Student: How does a binder grip a site that offers greasy and aromatic side chains, exposed strand backbone and scattered charges all together?

Tutor: It has to cover the nonpolar parts while giving any polar groups it buries a partner. Here the target is the MPN domain of the UPF0758 protein PG_0894 from Porphyromonas gingivalis, and the binder is a nanobody. All structures and binding effects we discuss come from computation, not measurement.

Student: I have both sequences, numbered straight along each chain, with no antibody scheme.

Target: SITDSRMAYRTISPFLTDLPQEEMWVLLLNQSGKIISMENLSRGGVSETSADVRLIMHKAVSHLASAIILAHNHPSGTVRPSEQDIQLTQRVQKAATLLGFRLNDHLIIGDDGAYFSFADEGLL

Starting nanobody: QVQLQESGGGLVQAGGSLRLSCAASGRTSSLNFVGWFRQAPGKEREFVATVYLPRDKIVYADFVKGRFTLSRDNAKNMVYLQMNSLKPEDTAVYYCGAIRSNTMSYDSDDYDYWGQGTQVTVSS

Folding the sequences together gives this model.
């Protein structure tokens, strides 16, 4: 079960370290907090268009996820969220709540074991 | 289409070792994950391990970590599961499964292709 940001980080970081470009992944969780699947949503940058949010919701609903976690990397190695990251997180949180599941966290993966957790920083 | 064929199963005494092989043929370049599940009589298929082919990243189920090692030979389109320190509870039919999409999944229903299975029997 995924119970905190460090566990989520250890799980997803093998897929998001040492990449030449940004990728966004979603972790789909069941009622017990276990991972159903982890899916790559994009390459080449984070987008907060309605199409991106719809894809995230489609994946979550199709698996009857109880919760999701978003994760992406910054190729620069820094972990500070962009304005676009913040806006996407807010839109996904609202949509998940409407559909009856939770956005548990959004992680930004940087260099040398560094990560940022929206949940830990109080931005969820 | 992709075809998967397992081999290497058999009867072994507890504490022994087996190496399972999964040969992939057909349109294998479309695959992103190849891995192993197992199924004991009366139980559901259970995730064992998988490799993310583009980045060669391996994920193991918690219960087999440390005893089993997944590896591959890309030139031969082979994925191997080296099983050491075998226990009677490891007795099962072992299935090779593959996913075309960029989805790492613990759920057997998400897998696009399956082999026929190879029996592993561990006696005390």

What does M104W in the nanobody's CDR3 do?

Tutor: That candidate is predicted to bind far more weakly. M104 lies against the target's F15 and M38 and pairs backbones with M38. With tryptophan there is no reliable pose, so perhaps the bulky ring doesn't fit these surroundings.

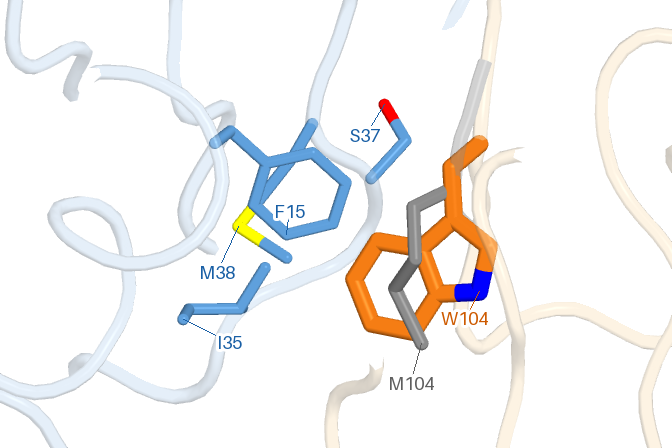
M104W beside the target's F15, I35, S37 and M38, with the old side chain gray, the new one orange and target residues blue. In every panel, a dashed line is a polar contact in that particular model; the description keeps to bonds found in a majority of the models.

Student: And Y106F, in the same loop?

Tutor: It is expected to be a much weaker binder. Like tyrosine, phenylalanine touches the target's I35 and hydrogen-bonds to I36 through the backbone. Elsewhere, the binder's R55 and N102 lose hydrogen bonds, and R55 moves near the target's E23 and R43. The local contacts don't explain why removing a hydroxyl costs so much.

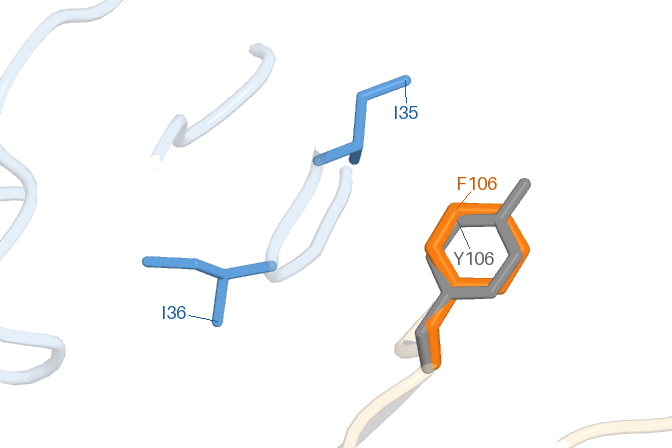
Y106F with the target's I35 and I36.

Student: What about Y106V?

Tutor: Much weaker binding is predicted, and no dependable pose emerges. Valine generally suits strands, but here it may be too short to replace the ring against the target's I35.

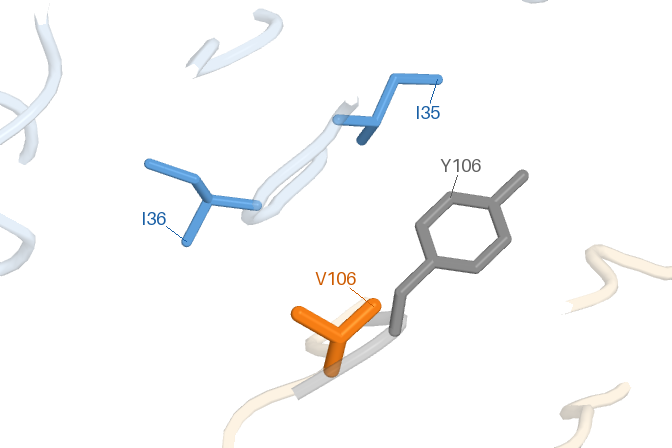
Y106V with the target's I35 and I36.

Student: How does S105M/D110H fare?

Tutor: It should be a far weaker binder. In CDR3, S105 only grazes the target's I36 and S37, while D110 hydrogen-bonds to its H63. Methionine adds bulk and histidine removes a negatively charged acceptor, but with both changed and the pose uncertain, neither can be singled out.

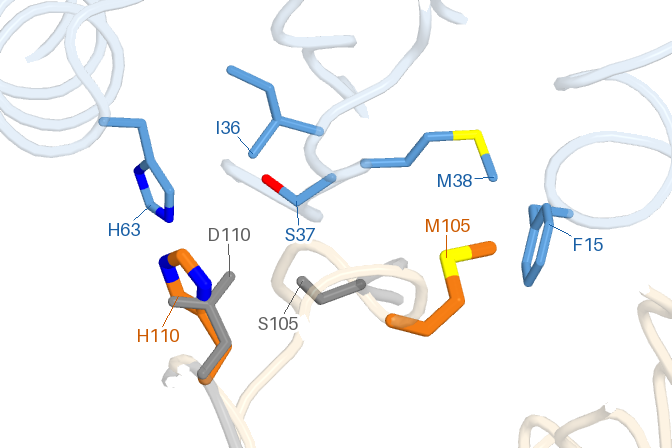
S105M/D110H overlaid on the earlier design's pose, with the target's F15, I36, S37, M38 and H63.

Student: What happens with Y52R in CDR2?

Tutor: The prediction is much weaker binding. Arginine still reaches the target's F15 and W25, as tyrosine does, and adds a salt bridge to E23. But it also approaches the target's positive R43, and the binder's R55 loses its hold on F15, T17 and L19. Those costs seem to outweigh the new charge pair.

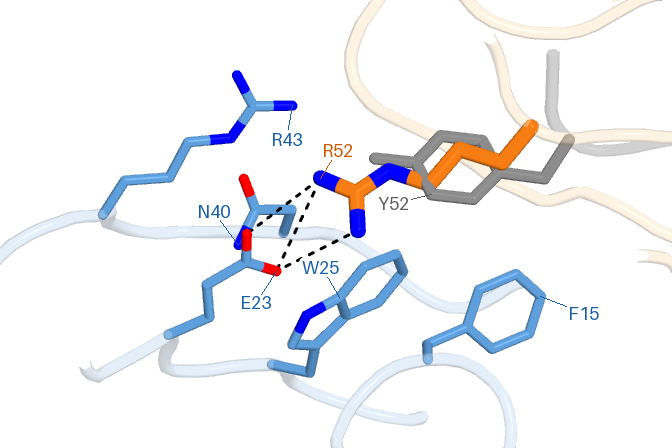
Y52R among the target's F15, E23, W25, N40 and R43.

Student: And Y106I?

Tutor: This too is expected to bind far more weakly, with no trustworthy pose to show contact with the target's I35 or I36. Being hydrophobic apparently isn't enough to replace tyrosine in the starting design.

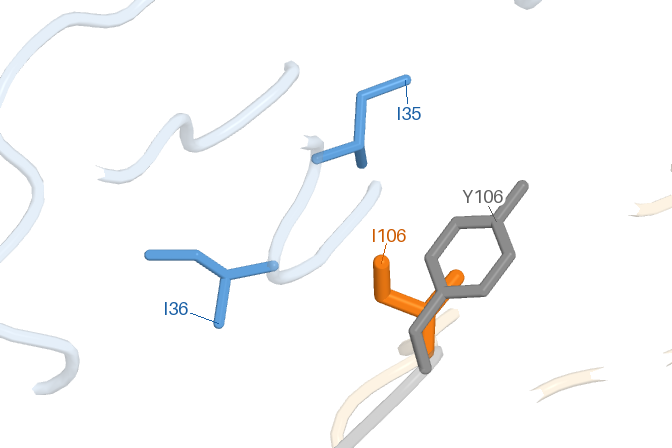
Y106I with the target's I35 and I36.

Student: What does K57V do in CDR2?

Tutor: It is predicted to bind more tightly. Lysine touches only the target's P14, whereas valine nestles against both P14 and F15. A compact, uncharged side chain plausibly suits this nonpolar helical patch, although the binder's M104 loses touch with F15. This candidate becomes the current lead.

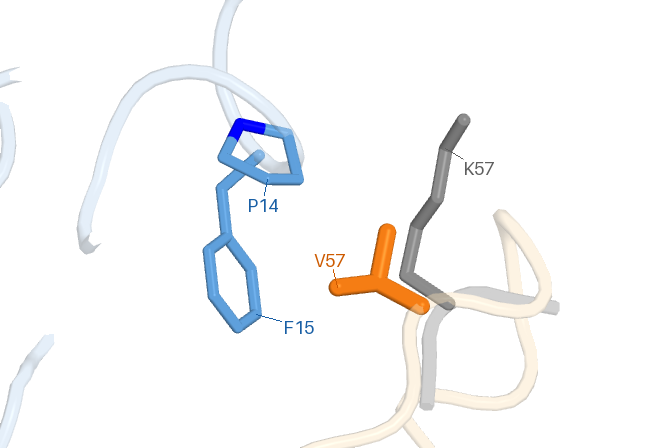
K57V with the target's P14 and F15.

Student: On that lead, what about M104W/Y106V?

Tutor: The pair is expected to make a stronger binder, and both swaps are carried forward. W104 keeps the backbone pairing and side-chain contact with the target's M38, reaches I35, and adds a hydrogen bond involving the backbone at S37. V106 keeps its backbone bond to I36 and rests against that residue instead of I35. The binder's F33 also gains contact with the target's W25.

Each swap alone hurts the starting design, so the smaller residue may make room for the larger, which takes over I35. But V57 is now present too and may contribute.

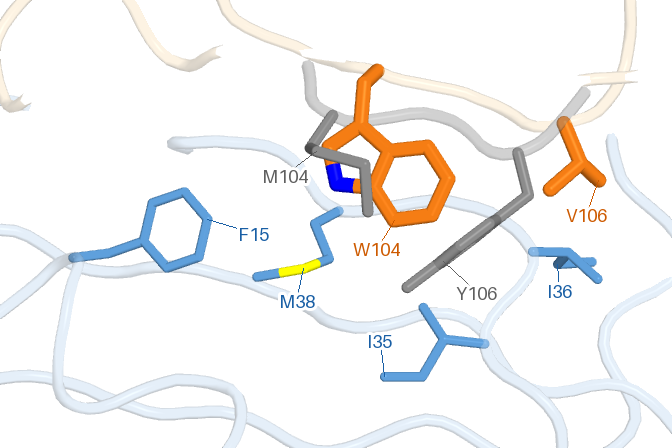
M104W/Y106V with the target's F15, I35, I36 and M38.

Student: How about S101R/S105T in CDR3?

Tutor: Binding is predicted to be much weaker than for the current lead. S101 just brushes the target's E39, and arginine finds no lasting partner. T105 makes firmer contact than serine, hydrogen-bonding to the I36 backbone and touching S37. However, the binder's T103 trades its bonds to S37 and M38 for one to E39. The loop may be shifting, though either swap could be responsible.

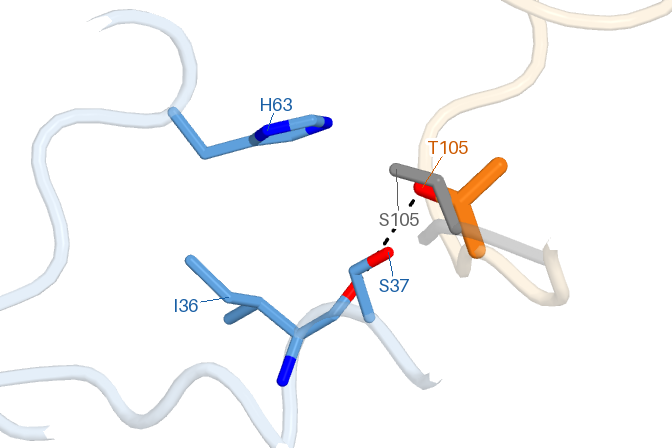
S105T with the target's I36, S37 and H63.

Student: And F33W, over in CDR1?

Tutor: That is expected to be a weaker binder. Both rings meet the target's F15 and W25, so the extra size brings no new partner. The binder's R55 no longer lies against F15, and T103 lets go of S37 and M38, suggesting that the larger ring nudges its neighbours.

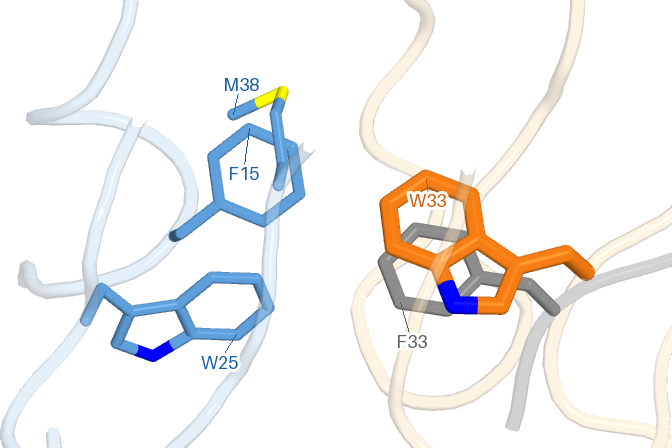
F33W with the target's F15, W25 and M38.

Student: What comes of W104M/V106L?

Tutor: It is predicted to bind much more weakly than the current lead. Methionine stays paired with the target's M38 and touches F15, but gives up I35 and S37. Leucine makes no consistent contact, so valine's backbone bond to I36 disappears, and the binder's F33 leaves F15 and W25. This fits the idea that 104 and 106 work together, without isolating either.

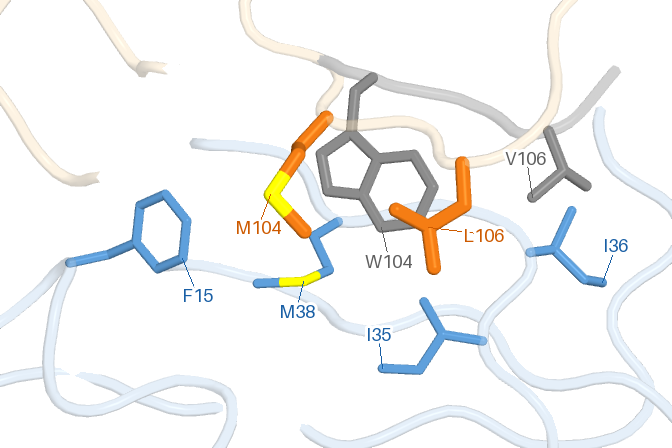
W104M/V106L with the target's F15, I35, I36 and M38.

Student: What about Y52N?

Tutor: Expect a far weaker binder. Tyrosine spans the target's F15 and W25, while the short, polar asparagine reaches only F15. The binder's F33 also loses W25, and R55 slips off F15 and L19. Taken with the arginine result, this suggests that the ring at 52 supports the surrounding contacts.

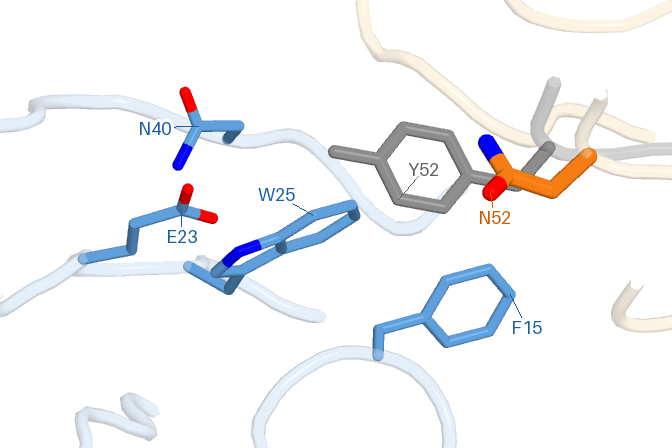
Y52N with the target's F15, E23, W25 and N40.

Student: And R55G/V106T?

Tutor: Far weaker binding is predicted, with no settled pose. In CDR2, R55 hydrogen-bonds to the backbone of the target's P14, F15 and T17, which glycine has no side chain to do. Threonine puts a hydroxyl where valine meets the target's nonpolar I36. Either change could do the damage.

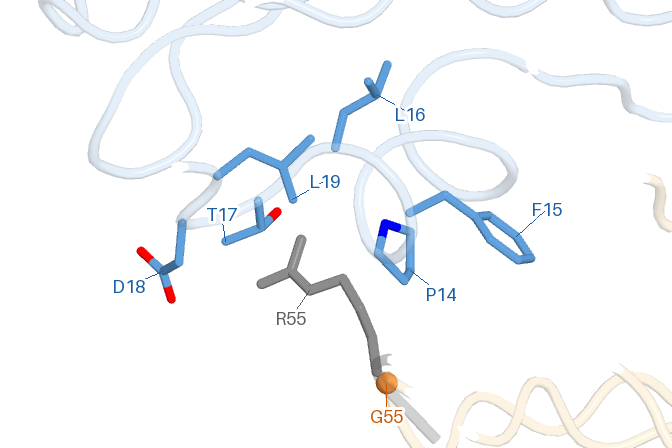
R55G beside the target's P14, F15, T17 and L19.

Student: How does N102Y in CDR3 turn out?

Tutor: It is expected to bind much more weakly. Tyrosine preserves asparagine's backbone pairing and contact with the target's N40, and extends to R43. Yet the binder's F33 and R55 both lose packing against F15, and T103 loses its bond to S37. Accommodating the ring may disturb contacts that matter more.

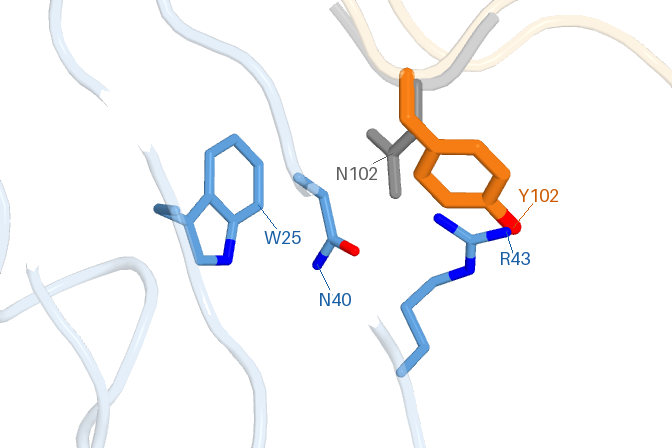
N102Y with the target's W25, N40 and R43.

Student: What does R55K do?

Tutor: This candidate is predicted to bind more tightly and becomes the current lead. Lysine keeps the hydrogen bonds to the target's P14 and T17 backbone and still lies against F15. It gives up L19 and the bond to F15's backbone, but adds one to T17's side chain. Its compact charged tip may fit better where the helix ends, though the contacts alone don't settle that.

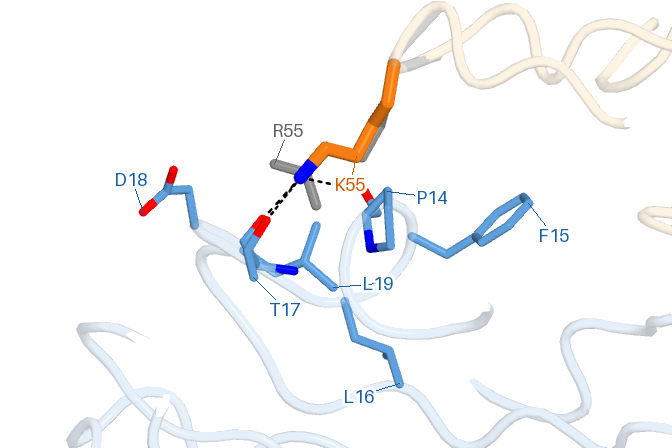
R55K beside the target's P14, F15, T17 and L19.

Student: And K55Y?

Tutor: It is expected to be a much weaker binder. Tyrosine touches the target's L19 and hydrogen-bonds to E23, abandoning P14, F15 and T17. The binder's framework residue D62 also loses a salt bridge with the target's K34. A neutral ring probably can't replace a flexible, positive donor beside those backbone carbonyls.

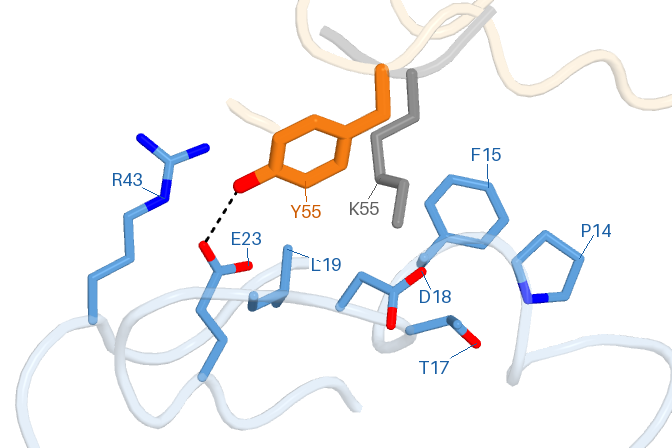
K55Y with the target's P14, F15, T17, L19 and E23.

Student: Which design comes out best overall?

Tutor: The one carrying R55K/K57V/M104W/Y106V. It is predicted to bind far more tightly than the starting nanobody, and its interface is modelled with confidence.

Final nanobody: QVQLQESGGGLVQAGGSLRLSCAASGRTSSLNFVGWFRQAPGKEREFVATVYLPKDVIVYADFVKGRFTLSRDNAKNMVYLQMNSLKPEDTAVYYCGAIRSNTWSVDSDDYDYWGQGTQVTVSS

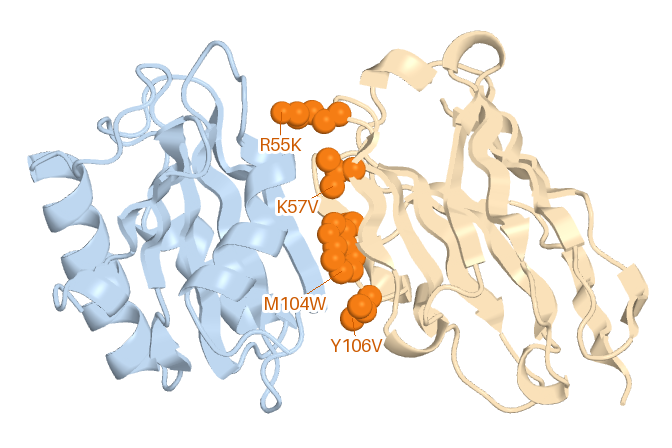
The final complex, with the target pale blue, the binder pale orange and side chains that differ from the start as orange spheres.

Student: So what does this target want from a binder?

Tutor: The predictions favor covering its P14, F15 and W25 with phenylalanine at binder position 33, tyrosine at 52 and a small nonpolar valine at 57. At 55 they favor a positive donor, lysine over arginine, for the target's P14 and T17 backbone.

They also favor CDR3 pairing backbones with the target's strand: N102 with N40, W104 with M38 and V106 with I36. Large tryptophan and small valine are favored together, in a design that already has V57. The binder's T103, D110 and D62 add polar links to the target's S37, H63 and K34, though no single swap tests them.

The predictions argue against larger rings at 33 or 102, losing the ring at 52 or the charge at 55, and changing 104 or 106 without considering the other. A new contact is a poor trade when the hold on the target's F15 or its strand loosens.